# A minibinder on a bacterial ubiquitin-like domain

The target was a ubiquitin-like domain-containing protein from Eubacteriales, possibly represented here by only one of its domains. The site spanned a helix running from Asn33 to Tyr43, the loop containing Thr29 and Ile30, and adjoining strands bearing Arg5, Asp25 and Pro27.

Target sequence: MNRERAVIYFTMRLKNGKKREVDLDVPLTITANELVVGLNSAYHLGINTEDIKHCFLKAENPIALLRGNKTLADYKVMNGTRITFVEGEQ

The binder was a 67-residue miniprotein that met this surface with its first and third helices.

Starting sequence: QQQEEEEEARRLRIYELFWLLRQIFASPGKPDSYVTLEQFEEFVRQNGGDPFKGFKAAVDFVAKQNQ

In silico complex, binder last:
Amino acid sequence: MNRERAVIYFTMRLKNGKKREVDLDVPLTITANELVVGLNSAYHLGINTEDIKHCFLKAENPIALLRGNKTLADYKVMNGTRITFVEGEQ
Amino acid sequence: QQQEEEEEARRLRIYELFWLLRQIFASPGKPDSYVTLEQFEEFVRQNGGDPFKGFKAAVDFVAKQNQ
């Protein structure tokens, strides 16, 4: 079902002052924890996923802290949602 | 019957996580390193049949091969 997926904008603000942005086509049926784990590994974000209860990503459009076992659909993530990681904030 | 529905739901979770892995690592500009569905299912089996733990192991494996 096509509306079960969204293109989101993933923005990374890294300690070396670098900023990376990628577009990701993600299923809305995945959980925040799954997204965090996947992005952490792919982009080497340095998130301690052994302590998953404290892991999160910031969302805009709508504004939310994506965490836990709620799905992206539960957070109302949609096409154009911006998801941001800022190194050093976790 | 209920167990068949639960197993179908588990298989759907595995396919959803496999799709997510493919989307994250198969985006334009990335190397063509990826995990087949069979390999992903093996990661799940090796992690006690837990789709999330298998997913974590699989994405860590792909990330290491892509550096």

Every structure and outcome here was computed, with verdicts drawn from structure prediction and none from an assay. Each mutant was built on the best design so far, the incumbent, and compared with it.

## The target's helix and the Thr29 loop

The first swap was F52L, in binder helix 3, where the phenylalanine lay against the target's Asn33, Glu34 and Val37. Once it was introduced, the binder was predicted to become weaker. The mutant could not be placed on the target with confidence, so there were no new contacts to interpret. The starting design remained the incumbent.

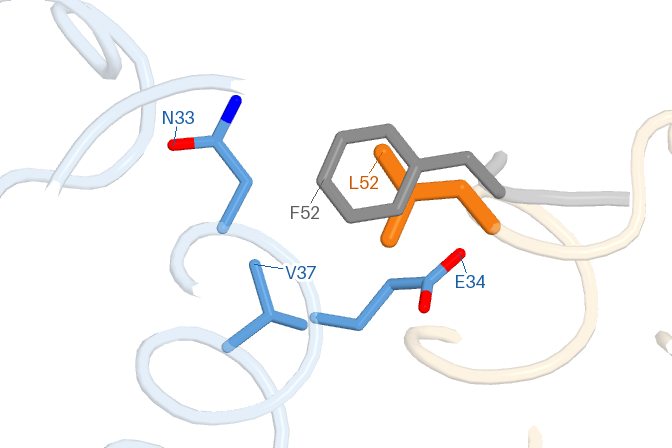
F52L beside the target's Asn33, Glu34 and Val37, with the old side chain in gray, the new one in orange and target residues in blue. Throughout, dashed lines are the polar contacts of just the one model drawn; the discussion ignores those that don't recur across predictions.

E16D shortened a helix 1 side chain that hydrogen-bonded to the target's Thr29. This variant's predicted affinity rose far above the incumbent's. Asp16 kept the hydrogen bond and also settled against the target's Pro27. With one methylene fewer, it may have made the same bond at a smaller cost in flexibility while fitting closer to the loop. The swap was carried forward.

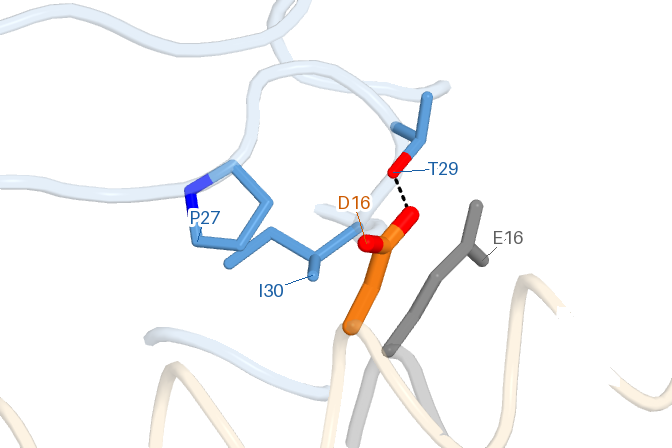
E16D with the target's Pro27, Thr29 and Ile30.

F55H replaced a ring that rested on Glu34, Val37 and Gly38 of the target's helix. Predicted affinity was greatly reduced, and no reliable pose emerged. A glycine leaves a shallow hollow on a helix that a flat, nonpolar ring can cover well, and the smaller, more polar imidazole was presumably a poor substitute.

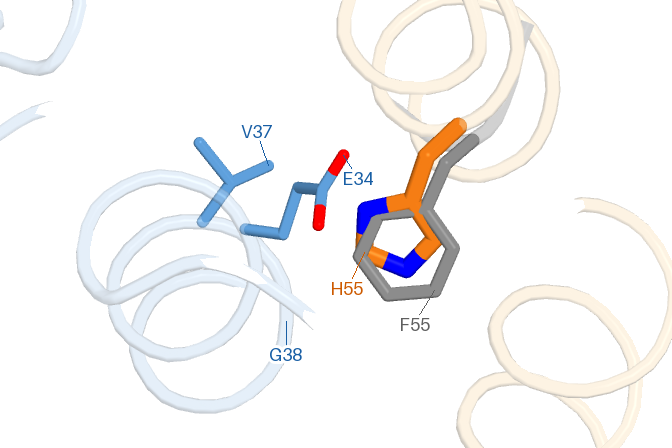
F55H with the target's Glu34, Val37 and Gly38.

The next mutant combined L20I and V59M. Leu20 sat on the target's Val26, Pro27 and Ile30, while Val59 touched Gly38 and Ser41 and made a backbone hydrogen bond to the latter. The computed verdict was much weaker binding, again without a trustworthy pose. Isoleucine's branch near the backbone or methionine's extra length could have spoiled a close fit, but the two effects could not be separated.

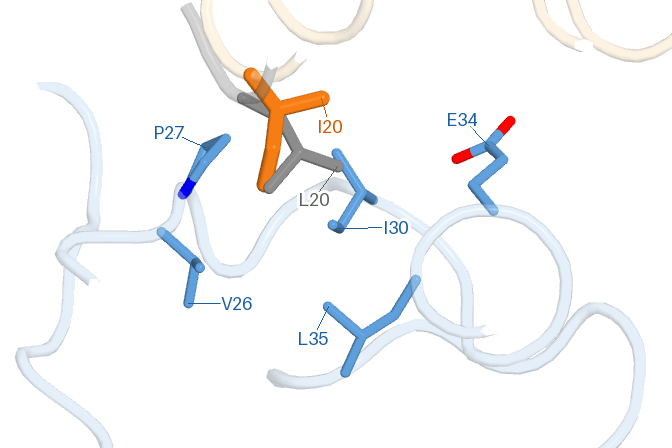
L20I with the target's Val26, Pro27, Ile30, Glu34 and Leu35.

## Helix 1 along the strand and loop

Q23K and I24Y came together, at a glutamine that touched the target's Asp25 and an isoleucine lying on its Gly38 and Leu39. Applied to the incumbent, they yielded a far looser binder in the prediction. Lys23 formed a salt bridge with Asp25 but also approached the like charge of the target's Arg5. Tyr24 moved to the target's Leu24 and hydrogen-bonded to the Asp25 backbone, a bond that the binder's Trp19 lost. Some packing appeared elsewhere, but Leu20 left the target's Val26 and Val59 left Gly38. Charge repulsion, a ring too bulky for its niche, or both may have unsettled the interface.

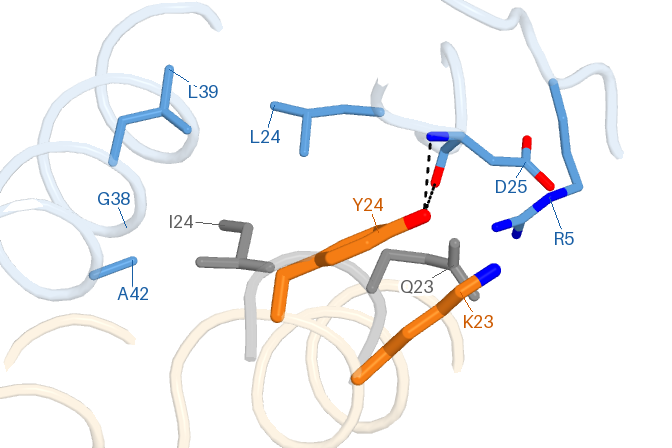
I24Y and Q23K with the target's Arg5, Leu24, Asp25, Gly38, Leu39 and Ala42.

L17N put an amide in place of a leucine that leaned on the target's Glu34. With this swap, the binder was predicted to become much weaker. Asn17 still touched Glu34 and even hydrogen-bonded to it, and the binder's Lys56 picked up a salt bridge with Glu50, though Trp19 lost its bond to the Asp25 backbone. The new polar contacts probably did not repay the loss of nonpolar surface, and asparagine is also a poorer helix former than leucine.

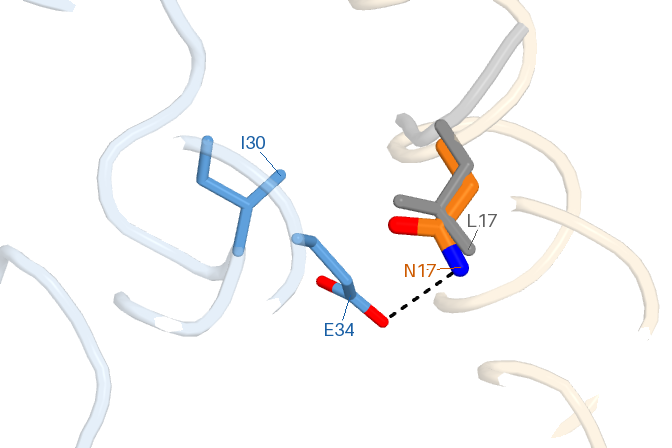
L17N with the target's Ile30 and Glu34.

R13K and D16H altered two polar contacts at once: Arg13's salt bridge with the target's Glu34, and Asp16's hold on Pro27 and Thr29. The variant's predicted affinity sank below the incumbent's. Lys13 preserved the salt bridge, and His16 still hydrogen-bonded to Thr29 but packed there instead of on Pro27. That shift may have mattered, as may the exchange of a guanidinium for an amine.

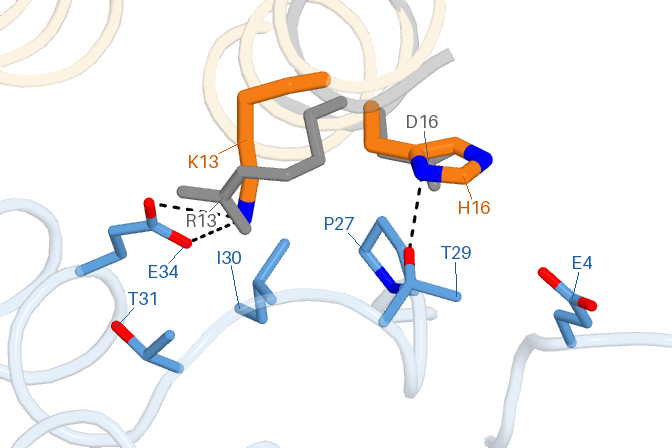
D16H and R13K with the target's Glu4, Pro27, Thr29, Ile30, Thr31 and Glu34.

## Helix 3 and its partners in helix 1

Y15F was paired with V59T. Tyr15 had no lasting contact with the target, whereas Val59 lay on its Gly38 and Ser41. Computed affinity after the pair was reduced. Phe15 only grazed the target's Arg3, and Thr59 hydrogen-bonded to Ser41 without valine's packing. Trading a methyl for a hydroxyl at a snug contact seemed the likelier cause, though neither swap was tested alone.

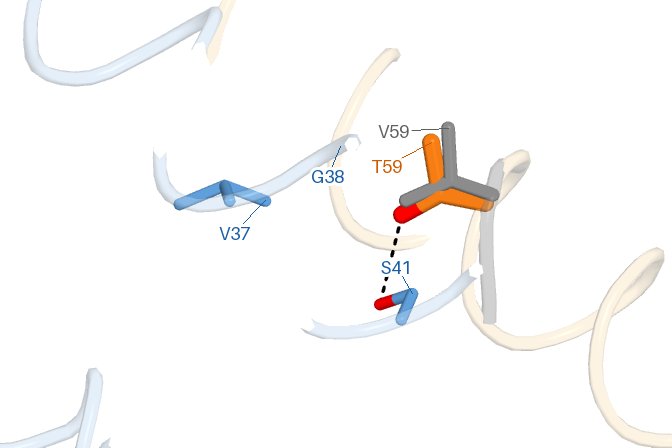
V59T with the target's Val37, Gly38 and Ser41.

Another double mutant, D16Q with F52A, changed the aspartate at the target's Pro27 and Thr29 and the ring on its Asn33, Glu34 and Val37. Binding was predicted to weaken sharply. Gln16 retained the packing and the hydrogen bond, Ala52 scarcely reached Glu34, and Lys56 gained a salt bridge with the target's Glu50. Glutamine restored the length of the original glutamate and removed the charge, which may have undone the earlier gain, but the alanine could also have contributed.

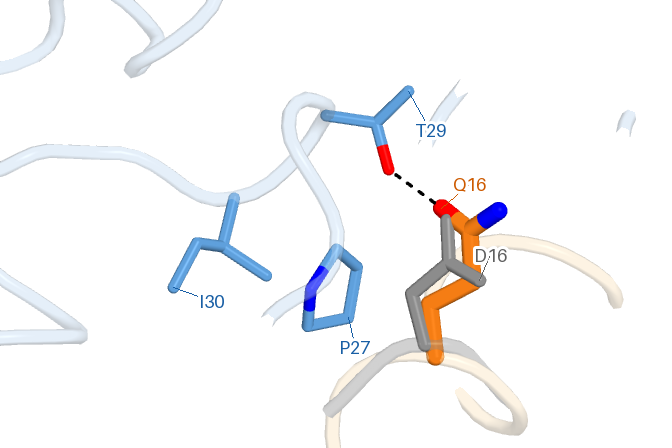
D16Q with the target's Pro27, Thr29 and Ile30.

F52M then changed that same ring alone. It yielded a binder expected to be looser than the incumbent. Met52 touched the target's Asn33, Glu34 and Val37 just as phenylalanine had, so the contacts did not explain the loss.

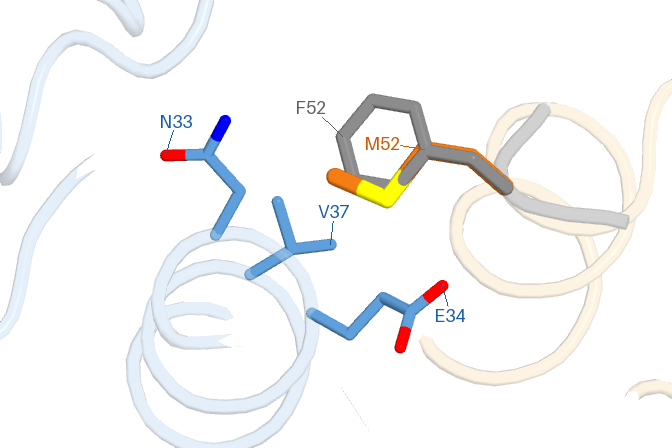
F52M with the target's Asn33, Glu34 and Val37.

## Around the target's Asp25 and Tyr43

W19Y and P28A both fell in helix 1. Trp19 packed against the target's Arg5 and Pro27 and hydrogen-bonded to the Asp25 backbone, while Pro28 made no consistent contact. Once both were introduced, the modelled binder became much tighter. Tyr19 kept Arg5 and Pro27, and now both packed on Asp25 and hydrogen-bonded to it. Ala28 lay against the target's Tyr43, and the backbones of both Ser27 and Ala28 formed hydrogen bonds with that residue. The binder's Leu17 also reached Ile30, and its Ile24 reached the target's Leu24.

A phenol plausibly suited the acidic strand, and removing proline may have let the end of the helix settle against Tyr43. Neither swap could claim the credit alone, and both were carried forward with E16D.

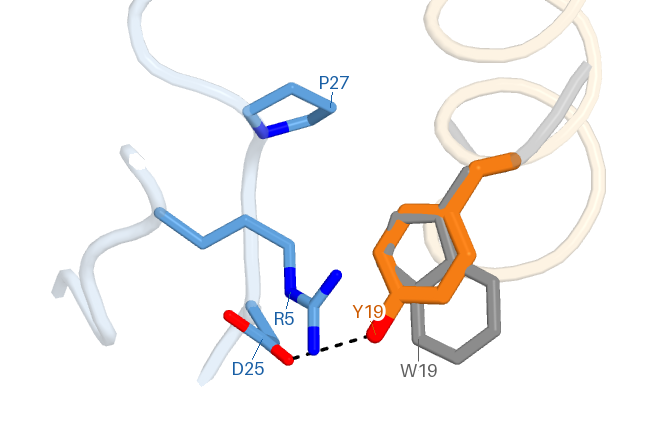
W19Y with the target's Arg5, Asp25 and Pro27.

On this new incumbent came D16S and F25W, at the aspartate facing the target's Pro27 and Thr29 and a phenylalanine resting on its Ala42. Predicted affinity fell below the incumbent's. Both new residues kept their predecessors' contacts. Tyr19 gained a hydrogen bond to the target's Arg5 and Val59 a backbone bond to Ser41, while Ala63 came off Ser41. These small shifts gave no clear explanation, leaving the lost charge and the larger ring as suspects.

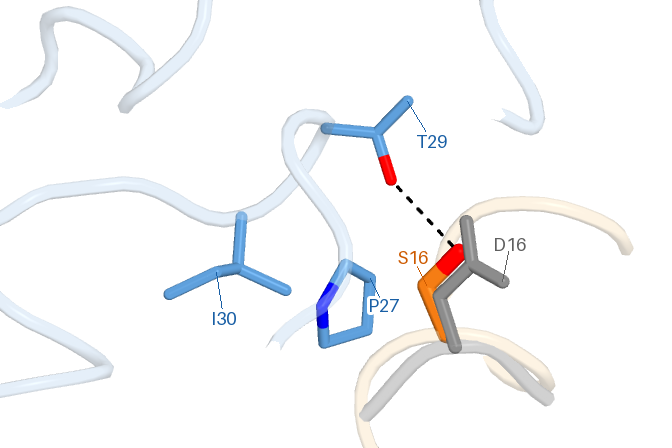
D16S with the target's Pro27, Thr29 and Ile30.

## The rim of the interface

F52S placed a small polar residue where the ring covered the target's Asn33, Glu34 and Val37. Predicted affinity was essentially unchanged, and the incumbent stayed. Ser52 touched Glu34 and hydrogen-bonded to it, and the binder's Leu12 met the target's Arg3. The hydrogen bond may have offset the lost packing, or the changes in helix 1 may have made this position less important than when leucine, alanine and methionine were tried. On this background, a ring appeared dispensable.

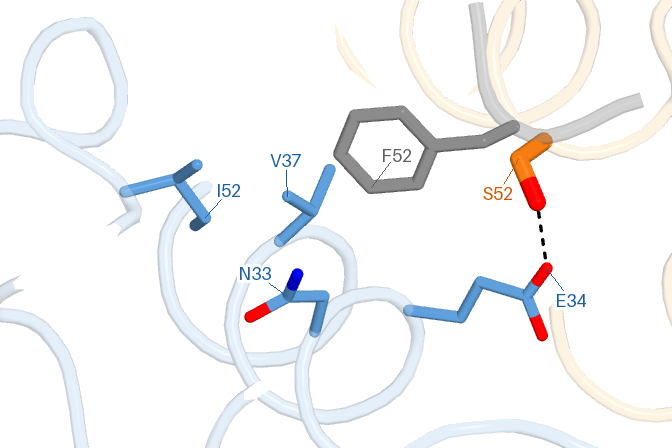
F52S with the target's Asn33, Glu34, Val37 and Ile52.

R13L and S27D replaced the arginine paired with the target's Glu34 and the serine hydrogen-bonded to its Tyr43. The prediction was weaker binding. Leu13 packed on Ile30 with no salt bridge, and Asp27 left Tyr43 for the target's Leu24. Tyr19 lost its contacts with Arg5 and Asp25, although binder residues 23 to 25 found new ones. Giving up polar anchors at both ends of this stretch probably shifted helix 1, with neither swap singled out.

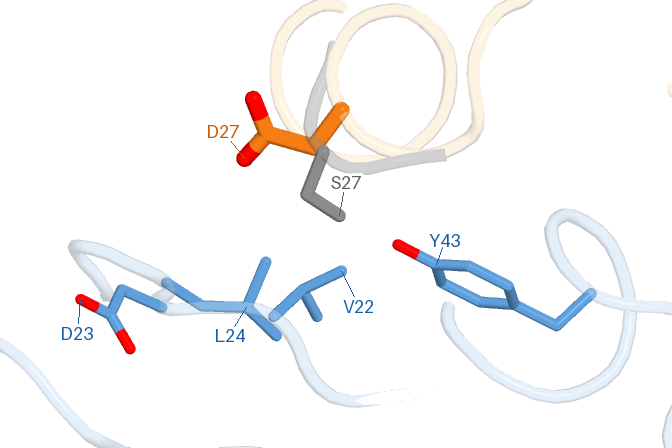
S27D with the target's Val22, Asp23, Leu24 and Tyr43.

Y15E changed a tyrosine that had no persistent partner on the target. It yielded a binder computed to be about equivalent to the incumbent and was not retained. Glu15 had no steady partner either, which was presumably why so different a side chain was tolerated.

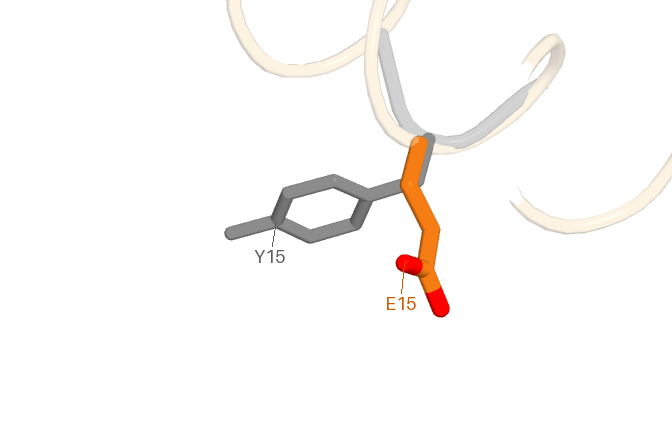
Y15E, with no target residue near enough to be drawn.

F25I and V59F exchanged the ring on the target's Ala42 for a branched chain, and the valine on its Gly38 and Ser41 for a ring. With both in place, the binder was predicted to become weaker. Ile25 no longer held Ala42, while Phe59 kept valine's partners. Elsewhere, the binder's Leu17, Ile24 and Phe55 lost the target's Ile30, Leu24 and Val37, respectively. Isoleucine may have been too short, or the new ring may have propped the surfaces apart.

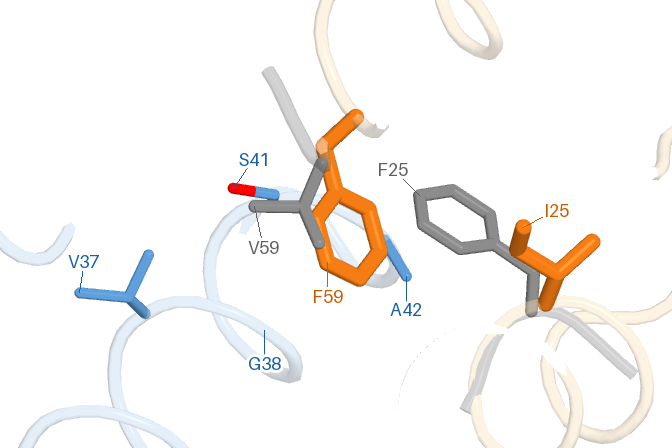
V59F and F25I with the target's Val37, Gly38, Ser41 and Ala42.

## What the target asks of a binder

The best design carried E16D, W19Y and P28A. It ranked far above the starting design, and its interface was predicted with confidence.

Final sequence: QQQEEEEEARRLRIYDLFYLLRQIFASAGKPDSYVTLEQFEEFVRQNGGDPFKGFKAAVDFVAKQNQ

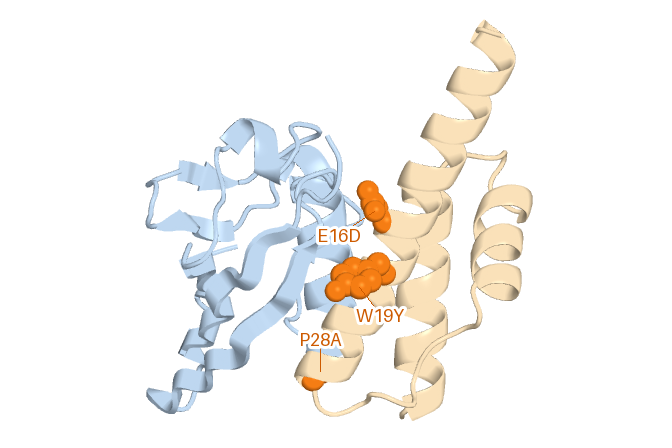
The final complex, with the target in pale blue, the binder in pale orange and side chains that differ from the start as orange spheres.

The predictions favored a nonpolar center with well-fitted polar contacts around it. Single swaps gave the firmest guidance: a short acid at binder position 16 for the target's Pro27 and Thr29, leucine at 17 over Ile30 and Glu34, and phenylalanine at 55 across Val37 and Gly38. Tyr19 and Ala28 were favored as a pair, engaging the target's Asp25 and Tyr43.

Evidence from double mutants was less direct, but supported keeping the binder's Leu20, Ile24, Phe25 and a compact Val59 for packing, a neutral Gln23 beside the target's Arg5 and Asp25, Arg13 for Glu34, and Ser27 for Tyr43. Position 15 looked permissive. At 52, serine matched phenylalanine on the later background, while leucine and methionine fell short on earlier ones.

The predictions argued against polar residues at 17 and 55 and, more tentatively, against extra bulk at 24 and 59. A new hydrogen bond or salt bridge was no guarantee of better predicted binding when it came at the expense of nonpolar packing.